# A minibinder on the surface of a glutathione S-transferase

The starting design was an 80-residue minibinder that laid one face of its β-sheet against a glutathione S-transferase from Burkholderiales.

Target sequence: MLTFYTANTPNGHKIAIALQELELPHETRRVDLNAGEQHRAPFSEMSPNHKIPLLVDGGQAIFESGAILIHLADKVGRLLPAQGEERSRVLQWLFLQVAHIGPMLGQLWYFRHGTQEHNAQALERYEREVCRLYGVMEAQLQRSEWLADAQYSIADVATFPWLRSYHELGLDIAAWPAVQAWLARIEQRPAVLRALAAQQGA

Starting binder sequence: RERAYRRALRFVDDFARENDLRIDEIFLDARGNIWAFFSSPDGETNLFIFLSADDDDDSLSAHFFERKNGITRFYPERLR

Backbone model:
Amino acid sequence: MLTFYTANTPNGHKIAIALQELELPHETRRVDLNAGEQHRAPFSEMSPNHKIPLLVDGGQAIFESGAILIHLADKVGRLLPAQGEERSRVLQWLFLQVAHIGPMLGQLWYFRHGTQEHNAQALERYEREVCRLYGVMEAQLQRSEWLADAQYSIADVATFPWLRSYHELGLDIAAWPAVQAWLARIEQRPAVLRALAAQQGA
Amino acid sequence: RERAYRRALRFVDDFARENDLRIDEIFLDARGNIWAFFSSPDGETNLFIFLSADDDDDSLSAHFFERKNGITRFYPERLR
């Protein structure tokens, strides 16, 4: 039995999408972040960082969205090659998402919407880095249909929920047409449609 | 296409009747997938079914989401 603890955030969307793409039966439970549920037992005991998403597979609790994605993909044998250079290529783009894209886009979002004070220096710094990261993605997607080349993978699943937030970040997606096309391809996938619809109200 | 759509609507009708469910809403998305929403007579259970036609053999793929007591259960099924 898979139990998925989530909220309506990009990191939660990664796992919701993966579960739909892999067609894995599961239960979904909402964590009310505004009420501070992430800081209370039993959730906080399974997720030491007090953050969603969290996956419980049988008796094993797994935190960190990247680790959850790898776990699910390896469990099914899809969206992540089992070995070799193809696996390494997926993992390099996955770690780019978790270590750079997520944190930097999150910082830009915070300084645009999450604070009471305008901080021009922080905004300029994070906007420049976010645009650089969109550019890295643009260059790759100009030469490849998917991030890790030949196949749609957990790298695409992890990155999509973050890059689709460009409106909130104050960015014009027309500057990155290959990213725009890639977003459109993923948005129209039945599994993605289901995952995002199911996350409404989570 | 048209035949798959009519079959999906018949499935929704039959499913509701067989499980004593009220059909709350049905709509077709731009991709031709059918979204069907149901509730139980006591109002404690909400069910959503996403239906899509397989192009190759007229079978339907159904993806079930059952919400009860704040927990949503998901399961896929291929229908013949």

The binder's fifth strand paired with a target strand, through backbone hydrogen bonds from binder T72 to target T28 and from binder F74 to target H26. On that same binder strand, I71 and R73 lay against target E27. Binder W35, F50, H63 and F65, on neighbouring strands, covered a helical stretch of the target running from P190 to A198, while the binder's loop residue R31 reached target Q188.

All structures and effects described here were computed, not measured, by predicting each complex and comparing how its interface was rated. Each mutant was made from the best design up to that point, called the parent, and judged against it.

## The paired strand

Changing F to R at position 74 made the binder far less likely to bind, by the model. In the parent, F74 nestled among target Q20, E23, L24 and H26, and its backbone took part in the strand pairing. The mutant could not be placed on the target with confidence, so its contacts were unknown. A flexible, charged arginine was probably a poor substitute for a nonpolar ring in this recess, even with a target glutamate nearby.

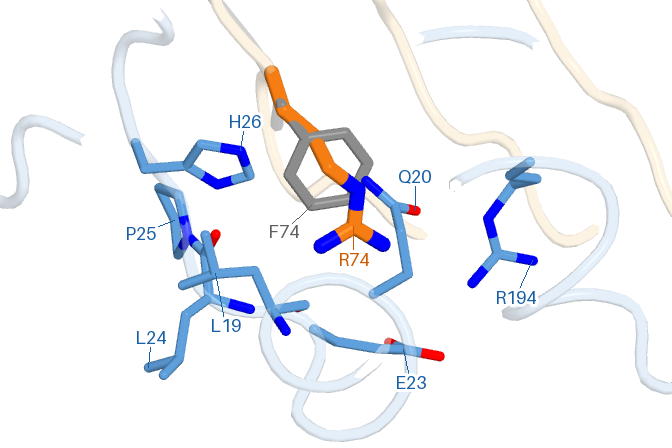
F to R at binder position 74, laid onto the parent's pose near target Q20, E23, L24 and H26, with the old side chain gray, the new one orange and target residues blue. In every panel, a dashed line is a polar contact in that particular model; a bond that most other predictions lack is treated as absent in the text.

The mutant with T to S at position 72 was less likely to bind, according to the model. Serine kept the backbone hydrogen bond to target T28, but the adjacent binder I71 lost touch with target R29. Threonine's branched side chain favors an extended strand, so removing its methyl group may have loosened this end of the pairing.

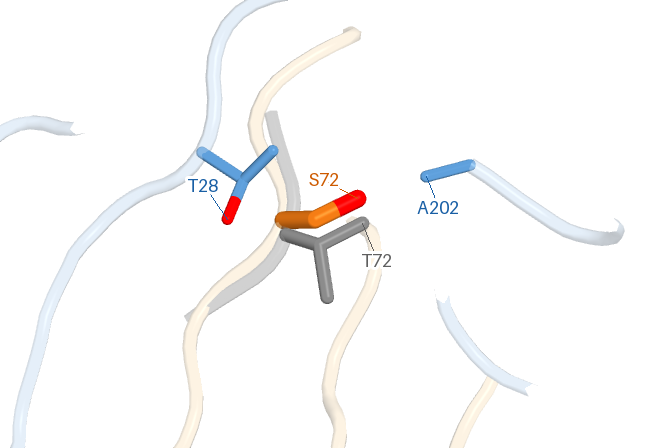
T to S at binder position 72, with target T28 and A202.

## The loop beside target Q188

With R to K at position 31, the predicted chance of binding stayed about the same. Lysine lay against target Q188 and hydrogen-bonded to it, just as arginine had. Both are long, positively charged hydrogen-bond donors, which fitted their being interchangeable here.

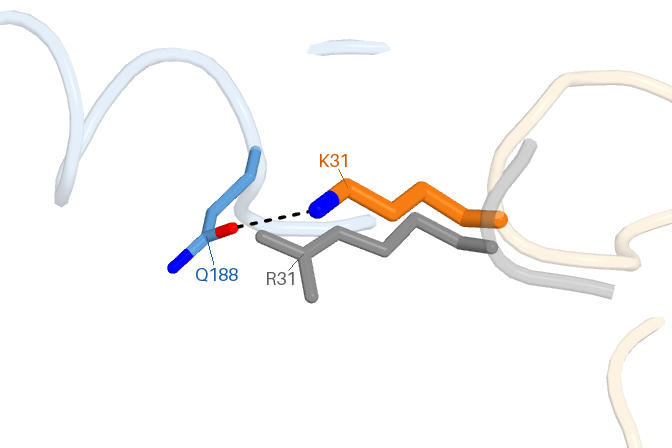
R to K at binder position 31, with target Q188.

R to H at position 31 left the binder about as likely to bind as the parent, by the model. Histidine gave up the hydrogen bond, still touched target Q188 and also met target L193. Either the new contact compensated or the bond had been worth little, as is common for polar contacts exposed to water. Neither change at position 31 was kept.

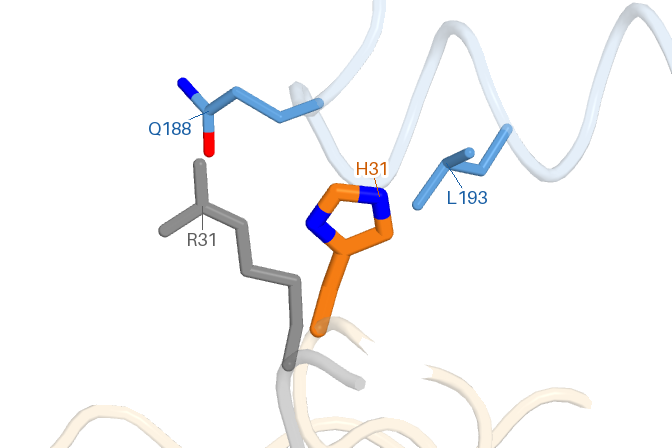
R to H at binder position 31, with target Q188 and L193.

## The sheet over the target's helices

Combining R to K at position 31 with F to L at position 65 made binding much less likely in the model. Binder F65 had spanned target Q20, R194 and A198, whereas leucine reached only A198. Binder K31 now just grazed target Q188, and binder H63 lost its hydrogen bond to target E23. Since the lysine had been harmless alone, suspicion fell on the leucine, which is hydrophobic but lacks a flat face to lay against glutamine and arginine side chains.

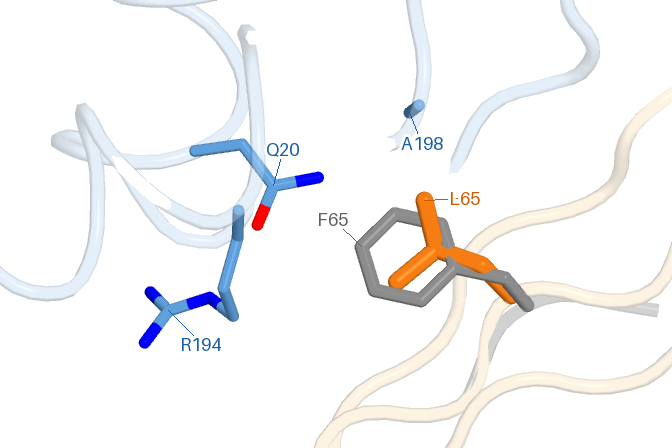
F to L at binder position 65, with target Q20, R194 and A198.

The model rated a mutant carrying R to K at position 31 and F to L at position 50 as less likely to bind. Binder F50 had covered target P190 and R194, and leucine held only R194. Binder K31 again made scant contact with target Q188, and binder H63 lost its hydrogen bond to target R194, although binder F48 gained a contact with target A198. Aromatic rings stack well on proline, so losing that contact was a plausible cause, though the leucine was never tested alone.

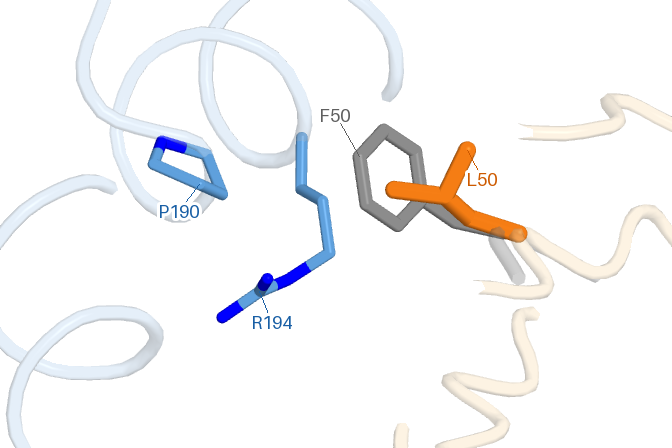
F to L at binder position 50, with target P190 and R194.

## The rim and centre of the sheet

After E to R at position 25, the binder was more likely to bind, by the model, and this mutant became the parent. Neither residue, on the binder's first strand, made a lasting contact with the target, so the contacts did not explain the gain. The charge reversal may have acted through the binder's own fold or through long-range electrostatics.

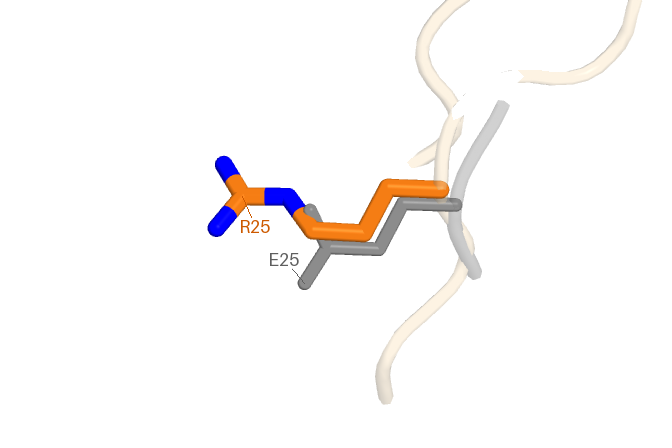
E to R at binder position 25, with no target residue close enough to be drawn.

Together, F to L at position 65 and P to D at position 76 left the binder much less likely to bind in the prediction. Binder P76 had rested against target E23 and P25, and F65 had bridged target Q20, R194 and A198. The model found no reliable placement for the mutant. Leucine had already fallen under suspicion at position 65, and aspartate could have brought a negative charge close to target E23, but their effects could not be separated.

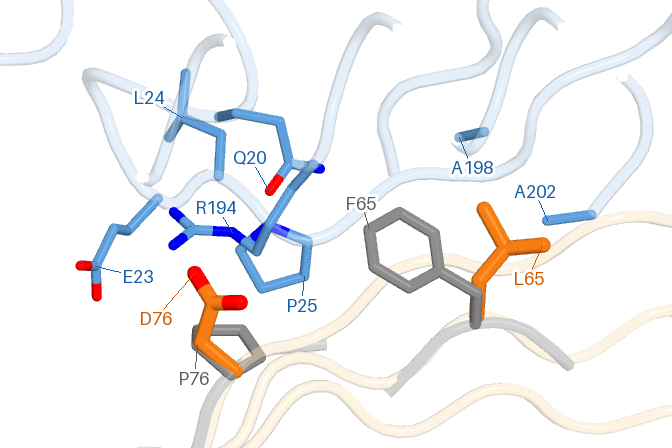
F to L at binder position 65 and P to D at position 76, laid onto the parent's pose near target Q20, E23, P25, R194 and A198.

F to Y at position 48 lowered the modelled likelihood of binding. Neither ring, on the binder's third strand, touched the target consistently, and the only difference in contacts was that binder W35 now also met target R194. That did not account for the decline.

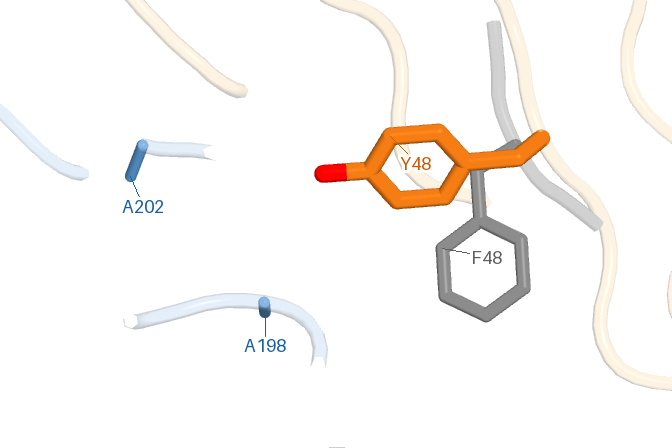
F to Y at binder position 48, with target A198 and A202.

When F to S at position 65 was paired with I to Y at position 71, the binder became far less likely to bind, by the model. Binder I71 had sat against target E27 and R29, but no trustworthy complex emerged to show what tyrosine did there. Serine is too small to cover the surface that F65 had occupied, which offered one explanation, although the tyrosine might have contributed as well.

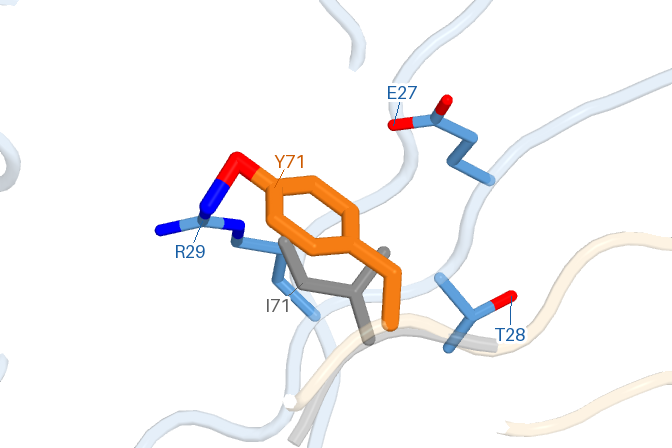
I to Y at binder position 71, with target E27, T28 and R29.

## Around target E23, Q188 and R194

A mutant with F to Y at position 15 and H to Y at position 63 was predicted to be more likely to bind, and both changes were carried forward. Position 15, in the binder's first helix, had no stable target contact before or after. Binder H63 had hydrogen-bonded to target E23 and R194 and leaned on R194. Tyrosine dropped the bond to R194, kept the one to E23 and lay against both side chains. A larger ring tipped with a hydroxyl seemed well suited to these long, charged residues, but no mutant isolated it from the change at position 15.

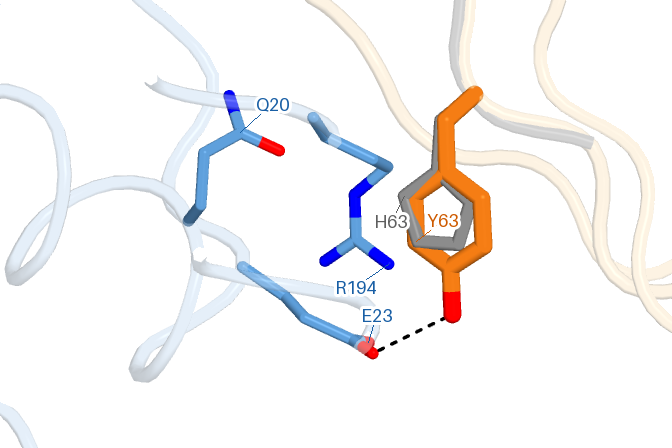
H to Y at binder position 63, with target Q20, E23 and R194.

Replacing R with G at position 31 made binding more likely, by the model, and gave the next parent. By then binder R31 merely touched target Q188, without its earlier hydrogen bond, and glycine made no regular target contact. With lysine and histidine both neutral earlier, the contact appeared dispensable. Glycine may have let the loop turn more comfortably, though the contacts did not show why it helped.

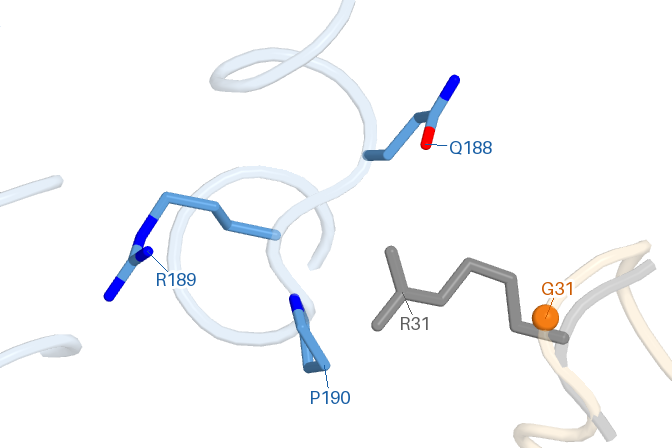
R to G at binder position 31, with target Q188, R189 and P190.

For F to H at position 65, the modelled likelihood of binding was essentially unchanged, and the parent was retained. Histidine stayed against target R194 and hydrogen-bonded to target Q20. It no longer reached target A198, which binder F48 picked up. Set beside the leucine and serine mutants, this suggested that a flat ring mattered more here than hydrophobicity.

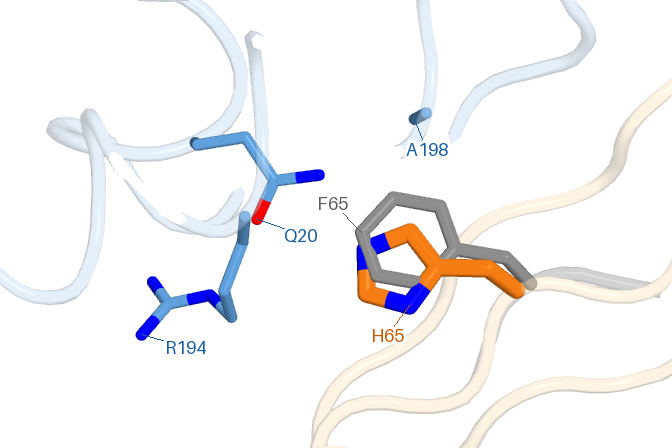
F to H at binder position 65, with target Q20, R194 and A198.

## Along the fifth strand

Introducing T to I at position 72 along with R to H at position 78 sharply reduced the predicted likelihood of binding. Isoleucine preserved the backbone hydrogen bond to target T28. Binder H78 gained a hydrogen bond to target E23, where arginine had made no persistent contact. These contacts left the loss unexplained, and neither change could be singled out. If position 72 was responsible, branching alone was not enough, and threonine's size or hydroxyl also mattered.

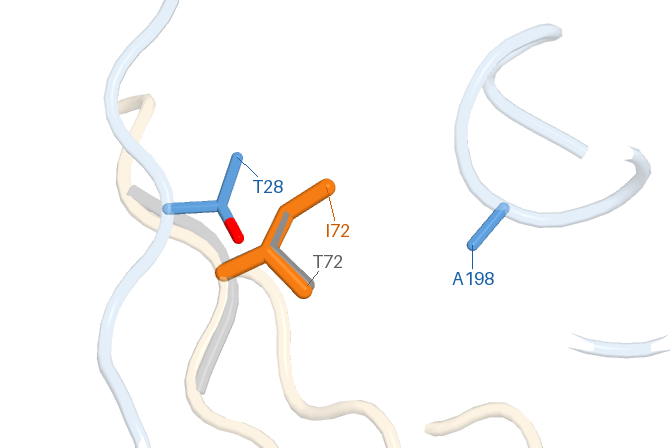
T to I at binder position 72, with target T28 and A198.

With F to Y at position 74, the design was far less likely to bind, according to the model. Tyrosine kept the backbone bond to target H26 and the contacts with target Q20, L24 and H26, adding a hydrogen bond to Q20 and a contact with target P25. However, neither it nor binder Y63 now lay against target E23. The extra hydroxyl probably shifted the ring in a snug site. Along with the arginine result, this pointed to a preference for a ring without a polar tip.

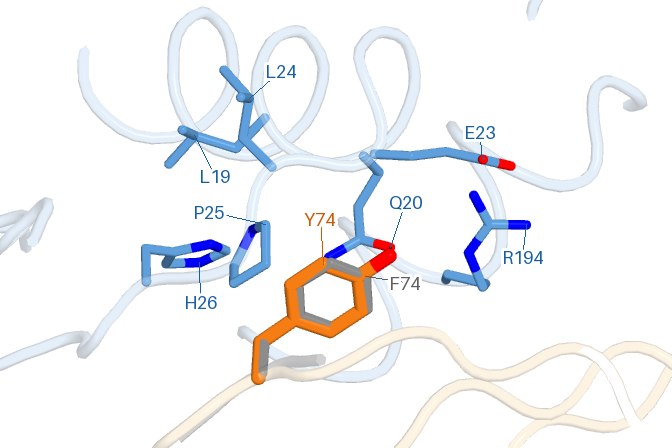
F to Y at binder position 74, with target Q20, E23, L24, P25 and H26.

## What the target wants from a binder

The best design carried F to Y at position 15, E to R at position 25, R to G at position 31 and H to Y at position 63. By the model, it was far more likely to bind than the starting design, and its interface was predicted with confidence.

Final binder sequence: RERAYRRALRFVDDYARENDLRIDRIFLDAGGNIWAFFSSPDGETNLFIFLSADDDDDSLSAYFFERKNGITRFYPERLR

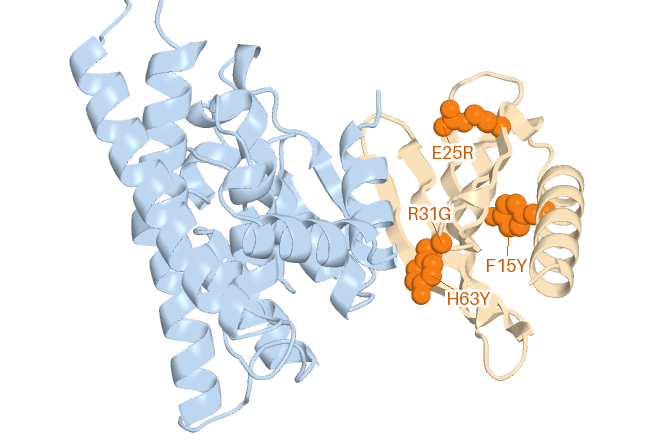
The whole final complex, with the target pale blue, the binder pale orange and the side chains that differ from the start as orange spheres.

The predictions favored a binder strand paired with target H26 and T28, with threonine at binder position 72 and phenylalanine at 74, seated among target Q20, E23, L24 and H26. Beside that strand they favored aromatic rings over the target's helices: phenylalanine or histidine at binder position 65 against target Q20 and R194, phenylalanine at 50 over target P190, and probably tyrosine at 63 between target E23 and R194. Binder W35, I71, R73 and P76 also lay in the interface, but none was changed on its own. At the margins, the model preferred glycine at binder position 31, arginine at 25 and phenylalanine at 48.

The predictions argued against arginine or tyrosine at binder position 74, serine at 72 and tyrosine at 48. On the weaker evidence of paired changes, they also discouraged giving up the rings at 50 and 65. An added hydrogen bond was no assurance of a better prediction, and keeping the rings well seated appeared to count for more.